A minibinder against a bacterial metallophosphoesterase

The target is a bacterial protein of the metallophosphoesterase family: MRIAFISDIHANYEALQTVLEDIETQSIDEIVSLGDIVGYGPNPNECAAVVKERCEKSVLGNHDQAALGLLSTEYFNEIAKQATQWTINNLSEDTKAYLSSLPFTEKIEDVRLNHSSPLDPEKWTYVLTLEEAKRQFAGFDERICFIGHSHVPIVLEQGAERPSAIRYPSDEPLELFPDRRYIVNVGSVGQPRDRDPRSAYVWYDTQLQTLCLRRLDYEVQTVREKIREAGLPEFLGNRLVEGM

The starting design is a 65-residue minibinder: MKVIADESGKKFIFIGKNITAIVIKIDENKYFVLTIRKNGESESYIKEGELWQVLDFVLFEVFAE

The predicted pose of the binder on its target:
């Protein structure tokens, strides 16, 4: 079975449509959302409707929680506060109902699904280092946990007799060892932050035990114009061009 | 950019091209932040928030152009 993992869509409809087109070419059996469907971007309702229709499983992200008014913005910067308030004011009732239905944690087959981290998922911990990954491996029993949140694709391999390692996925299939556990960050569909502006998603082939990172050009200028027209801070569109 | 954390997950060093940032938890929802620029200028302050919000600030505001 081949599973596509999409994350951190951030209401970027053009990036999402490009990813779905690529998914049609990659022999994908199921699509999973890892959260942050909304936030920052100009198309929250359109993205939520697509995720609801197309994804077998979905989990809640911190920007989804904020858009429901369930996460304090006290410590957000002004741009993030403005974007969150705009999103709250523009969510449809159908989108609110869908996002409210999402769990923090899910499972499909023998893989674990969380937006940020499997241990205490509501704390939105960034898993950026092997030291944090070591703690996180105690938070799930499945062999592989797929996450987003950082918008940067990485593979964290659990150490045992061999040392722990960070590995970097690419469009070349990456082989997973059957006797090791993994935390895999799938990057961001709508707001890449690794200085590559191309939309990112990962598929996992359960039979071949391989991962592939997809990076796709999309109509970024259309998204920038939508952000400007919506009255959202222009920085939110400008950053998409740089993968920031 | 390179991120180094201690075993406790309370201390972080972020090393970029033009800025190094050091983040240390000092209390619940309070973190000491020290930035050192390539030209030797430094700045320190307290950033309030949960860890993920403080790391988000460092990654995407301190290291933003």
């Amino acid at each position: 079975m081949r599973i596509a993992f999409i994350s951190d869509i951030h209401a970027n409809y053009e990036a999402l449509q490009t990813v779905l087109e690529d998914i049609e070419t990659q022999s994908i059996d199921e699509i999973v959302s890892l959260g942050d469907i909304v936030g920052y971007g100009p198309n929250p309702n359109e993205c939520a409707a697509v995720v609801k229709e197309r994804c077998e499983k979905s989990v809640l992200g911190n920007h989804d929680q904020a858009a429901l008014g369930l996460l304090s913005t006290e410590y957000f910067n002004e741009i993030a506060k403005q974007a969150t308030q705009w999103t709250i004011n523009n969510l449809s009732e159908d989108t609110k109902a869908y996002l409210s239905s999402l769990p923090f944690t899910e499972k499909i087959e023998d893989v674990r699904l969380n937006h940020s981290s499997p241990l205490d998922p509501e704390k939105w911990t960034y898993v950026l280092t092997l030291e944090e990954a070591k703690r996180q491996f105690a938070g799930f029993d499945e062999r592989i946990c797929f996450i987003g949140h950082s918008h940067v694709p990485i593979v964290l391999e659990q150490g045992a007799e061999r040392p722990s390692a960070i590995r970097y996925p690419s469009d070349e299939p990456l082989e997973l060892f059957p006797d090791r556990r993994y935390i895999v960050n799938v990057g961001s569909v709508g707001q890449p932050r690794d200085r590559d502006p191309r939309s990112a998603y990962v598929w996992y082939d359960t039979q071949l035990q391989t991962l592939c990172l997809r990076r796709l050009d999309y109509e970024v200028q259309t998204v920038r114009e939508k952000i400007r027209e919506a009255g959202l801070p222009e920085f939110l569109g400008n950053r998409l061009v740089e993968g920031m | 950019m390179k991120v180094i954390a201690d075993e406790s997950g309370k201390k972080f060093i972020f090393i970029g091209k033009n800025i190094t940032a050091i983040v240390i938890k000092i209390d619940e929802n309070k973190y000491f932040v020290l930035t050192i620029r390539k030209n030797g200028e430094s700045e320190s302050y307290i950033k309030e928030g949960e860890l993920w919000q403080v790391l988000d600030f460092v990654l995407f505001e301190v290291f933003a152009e």

Every structure and binding outcome here is a computed prediction, and none has been measured.

The binder has a run of strands followed by a helix, which makes most of the contacts, largely with target loops. Binder W52 nestles among the target's N62, L71, F76, W124 and Y126. Further along the helix, L55 rests on target Y126, while D56 hydrogen-bonds to that tyrosine and forms a salt bridge with target R193. Binder F60 lies against the same arginine, and E61 hydrogen-bonds to target N77. To one side, binder E48 and Q53 lean on target Y75. Near the binder's N-terminus, V3 touches target T129 and E7 makes a backbone hydrogen bond to target R135. Each mutant is compared with the template, the best design up to that point.

A5P+F60L yields a binder predicted to be looser than the starting template. Binder A5, in the first strand, only grazes target T129 and E131, while F60 lies on R193. Proline could disturb the strand and leucine gives up the aromatic face against the arginine, but the mutant has no reliable pose to show which matters.

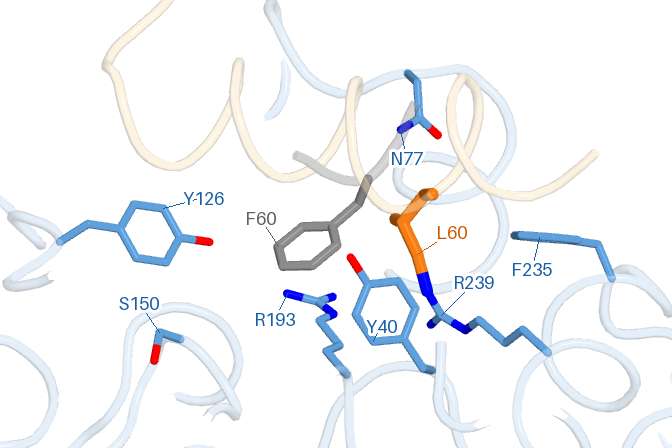
F60L near target R193 and R239, with the old side chain gray, the new one orange and target residues blue. These views use one predicted model apiece and draw its polar contacts as dashes; a bond that most other predictions lack is treated as absent in the text.

With S8Y+F60V+F63E, predicted binding comes out weaker. Binder S8, in a loop, and F63, late in the helix, only brush target R135 and R195 respectively. The mutant cannot be placed with confidence, though putting valine, a poor helix former, where F60 met R193 is one plausible cost.

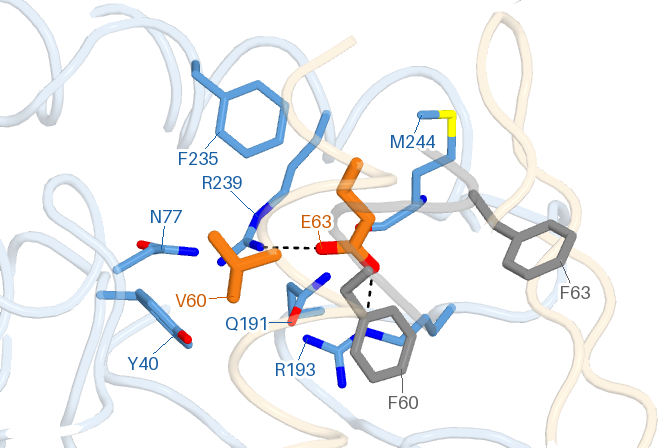
F60V and F63E with target R193, F235 and M244.

T35E+Q53E appears detrimental to predicted binding. Binder T35, in the fourth strand, has no consistent target contact, and Q53 rests on target Y75. A charge may sit poorly beside that ring, but the pose is too uncertain to say.

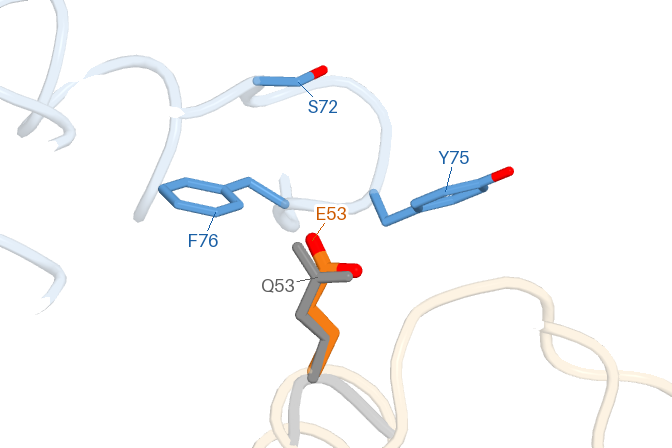
Q53E, overlaid on the template's pose, beside target Y75 and F76.

The prediction for K47I+E48Y+E65D is unfavorable. Of these binder residues, only E48 in the fifth strand has a real contact, with target Y75. Its neighbor K47 has no lasting one, and terminal E65 just reaches target R195. No dependable pose emerges, and the old contacts do not explain the loss.

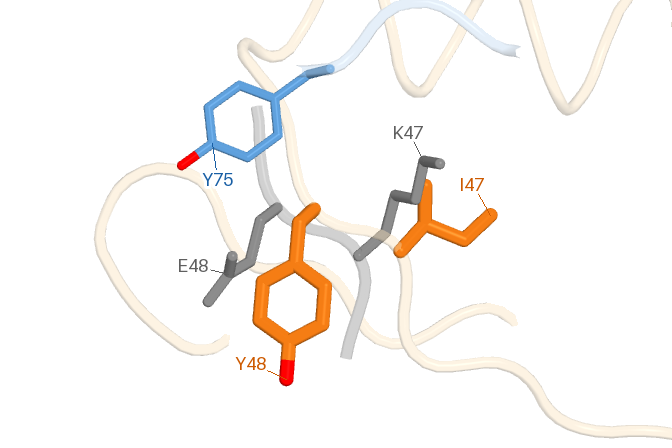
E48Y and K47I with target Y75.

D56P+F63Y gives a looser binder in the prediction, with no trustworthy pose. Binder F63 had little contact to lose, but proline removes the carboxylate linking target Y126 and R193 and probably kinks the helix too.

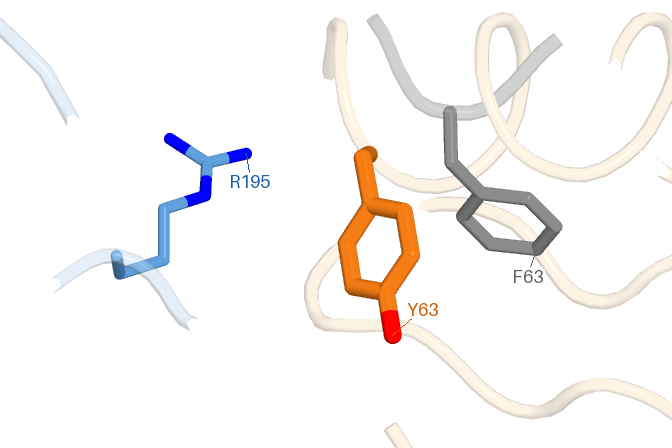
F63Y, overlaid on the template's pose, near target R195.

With E48K+A64I, predicted binding is about equal to the template's. Binder K48 leans on target Y75 as the glutamate did, suggesting that this contact cares little about charge. Where A64 grazed target M244, I64 packs against F235 and M244 and makes a backbone hydrogen bond to R195. The extra contacts bring no net gain, and the starting design remains the template.

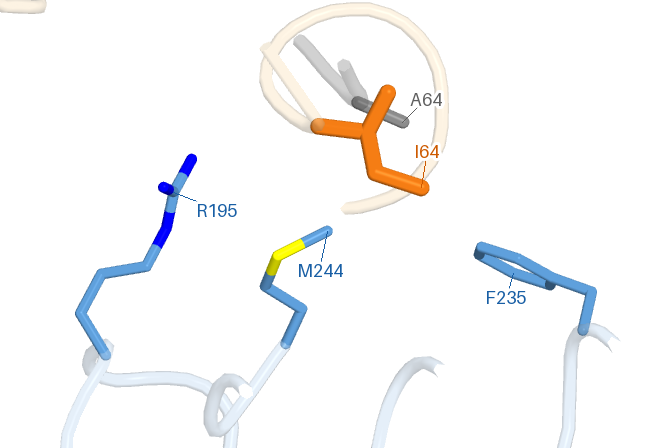
A64I among target R195, F235 and M244.

E48P+F60D appears beneficial to predicted binding and becomes the template. Binder P48 keeps the contact with target Y75. Where F60 simply lay against R193, D60 forms salt bridges with both R193 and R239, and binder V3 and F14 now reach target L128. Matching an acid to the arginines is the likeliest explanation, although the proline may contribute.

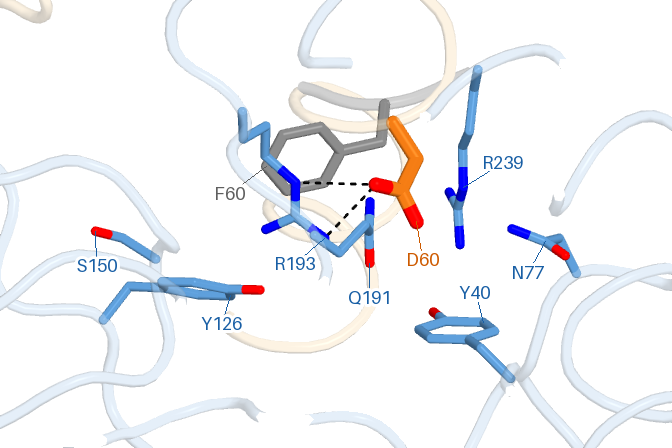
F60D with target N77, R193 and R239.

D56F+F63N is predicted to be strongly unfavorable, and the mutant has no convincing pose. In this template, binder F63 makes a backbone hydrogen bond to target R195, which asparagine could in principle keep. Phenylalanine at 56 cannot replace the aspartate's polar bonds to Y126 and R193, so I suspect that change more.

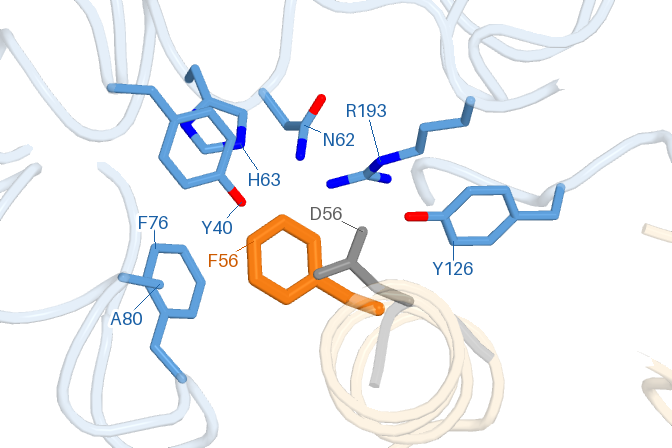
D56F with target F76, Y126 and R193.

Q53V+L59M yields a much tighter predicted binder and is carried forward. Binder Q53 touched target Y75, and V53 touches both Y75 and F76. Further along the helix, M59 keeps the leucine's contacts with Y126 and R193 and extends to L128, while binder D56 gains a backbone hydrogen bond to R193. Both mutations plausibly improve the nonpolar fit, and their shares cannot be separated.

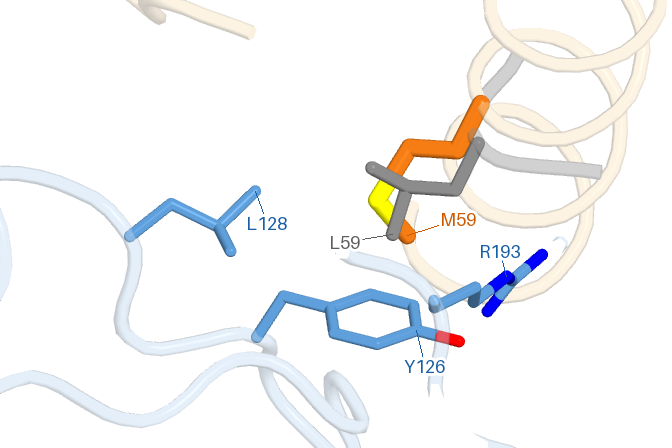
L59M against target Y126, L128 and R193.

With D60L+A64V, predicted binding comes out weaker. Binder V64 sits more fully on target M244 than alanine did, but L60 merely rests on R193, without the salt bridges to it and R239. Binder F14 also loses L128, M59 loses R193, and D56 loses its backbone bond. This fits the idea that the arginines prefer a polar partner at 60.

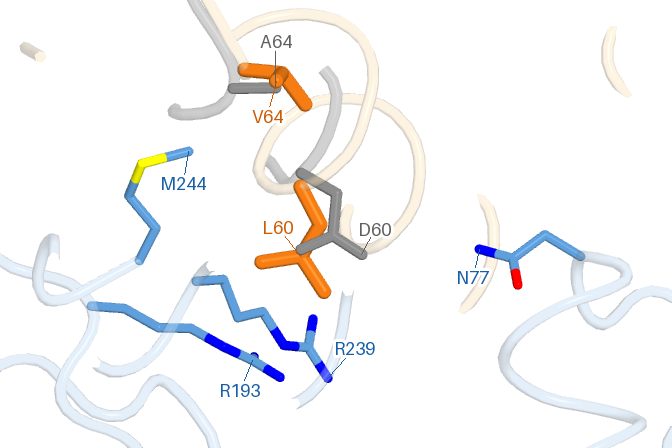
D60L and A64V with target R193, R239 and M244.

F63L appears beneficial in the prediction and joins the template. Like the phenylalanine, binder L63 packs against target R193 and makes a backbone hydrogen bond to R195. The gain belongs to this single mutation, yet the contacts do not explain it. Leucine may simply fit more easily or favor the helix.

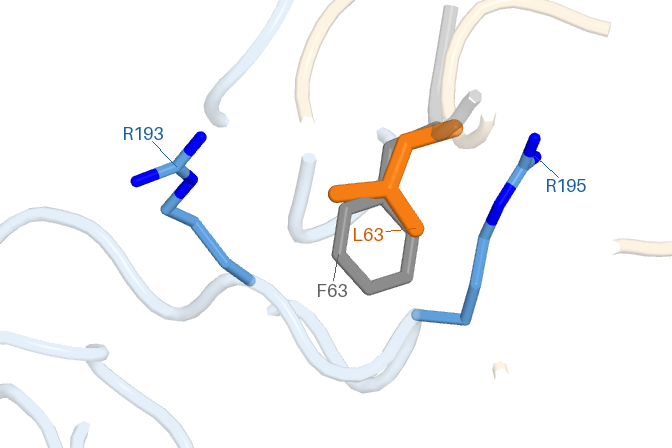
F63L beside target R193 and R195.

For G49D+D56L, the prediction is strongly unfavorable, with no credible pose. Binder G49, in the loop before the helix, hardly meets target Y75, but its flexibility may matter there. Leucine at 56 resembles aspartate in shape yet cannot make its hydrogen bond to Y126 or its salt bridge to R193.

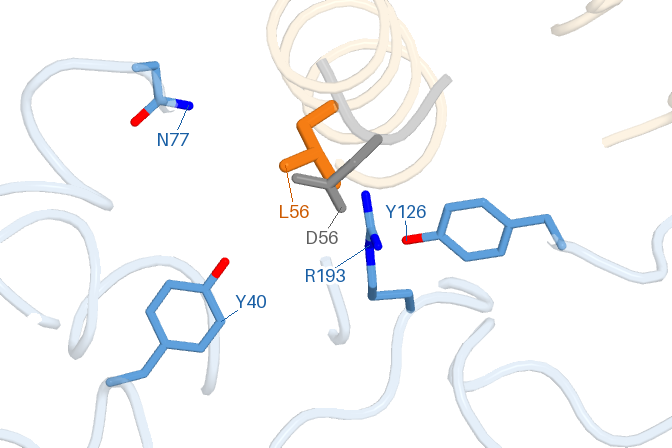
D56L, overlaid on the template's pose, near target Y126 and R193.

L63K yields a far looser predicted binder. Binder K63 keeps the backbone bond to target R195 and hydrogen-bonds to the backbone of R193, but no longer packs against that residue. Elsewhere, binder A5 loses T129, F14 loses L128, and D56 loses its backbone bond to R193. A positive charge beside these arginines probably costs more than the new hydrogen bond returns.

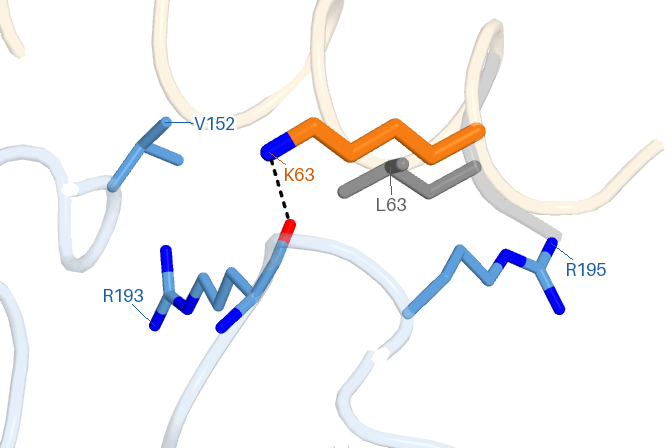
L63K with target V152, R193 and R195.

With A5Q+E7K+D60Q, predicted binding comes out stronger, and this mutant becomes the template. Binder A5 only rested on target T129, whereas Q5 also hydrogen-bonds to T129 and E132. Binder K7 keeps the backbone bond to R135 and adds packing on E131, an acid that should suit lysine better than glutamate. Binder Q60 trades the salt bridges for packing on R193 and a hydrogen bond to R239. Meanwhile L63 gains packing on R195 and M244, though D56 loses its backbone bond. No one mutation can be credited, but a charge at 60 is evidently not essential.

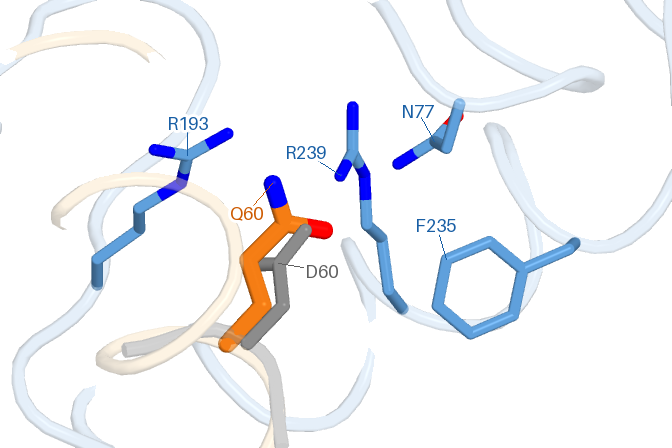
D60Q with target R193, F235 and R239.

I4D+D6K+Q60M appears highly detrimental to predicted binding. Binder I4 only skims target T129, and D6 skims E131 and R135. Methionine gives up the Q60 hydrogen bond to R239, while an aspartate might destabilize the first strand. Without a reliable pose, the cause stays open.

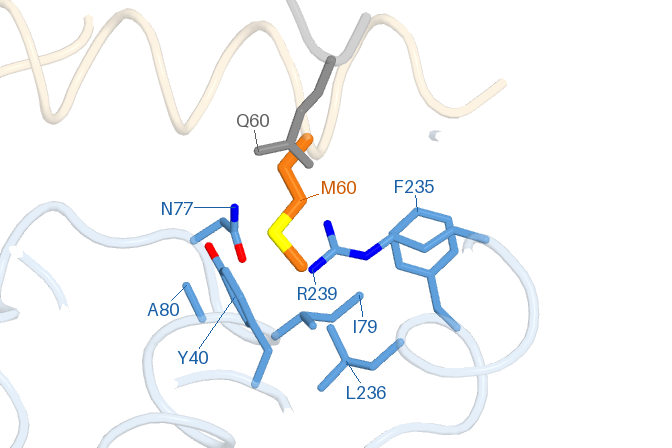
Q60M with target N77, F235 and R239.

The best design therefore carries A5Q+E7K+E48P+Q53V+L59M+F60Q+F63L. It has a confidently modelled interface and is predicted to bind far better than the starting design.

Its sequence is: MKVIQDKSGKKFIFIGKNITAIVIKIDENKYFVLTIRKNGESESYIKPGELWVVLDFVMQEVLAE

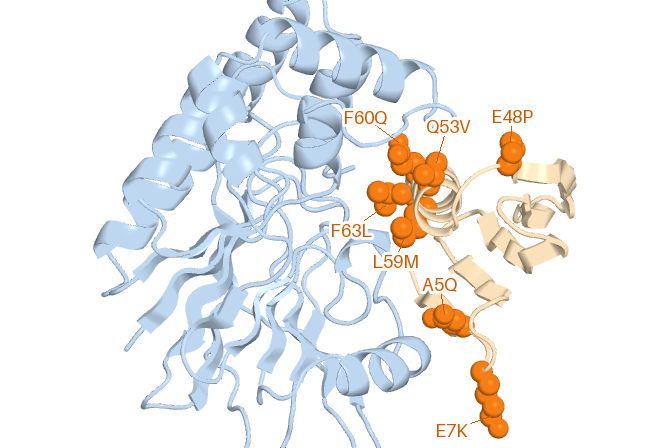
The final complex, with the target pale blue, the binder pale orange and side chains that differ from the start as orange spheres.

For this target, the predictions favor a helix with nonpolar side chains against the aromatic patch and polar ones toward R193 and R239. Binder W52 and L55, never varied, meet the region around target Y126, with V53 on Y75 and F76 and M59 reaching L128. Aspartate at 56 links Y126 to R193, and every mutant replacing it fares worse, though always alongside another change. Position 60 does best with aspartate or glutamine reaching R239, while mutants with leucine, valine or methionine there all lose ground. The clearest single preference is at 63, where leucine beats phenylalanine and lysine is best avoided.

Away from the helix, the favored design has V3 and F14 on target L128, glutamine at 5 bonding to T129 and E132, lysine at 7 beside E131, and proline at 48 on Y75. Added bulk at 64 makes more contact with M244 but brings no predicted gain in the combinations tried.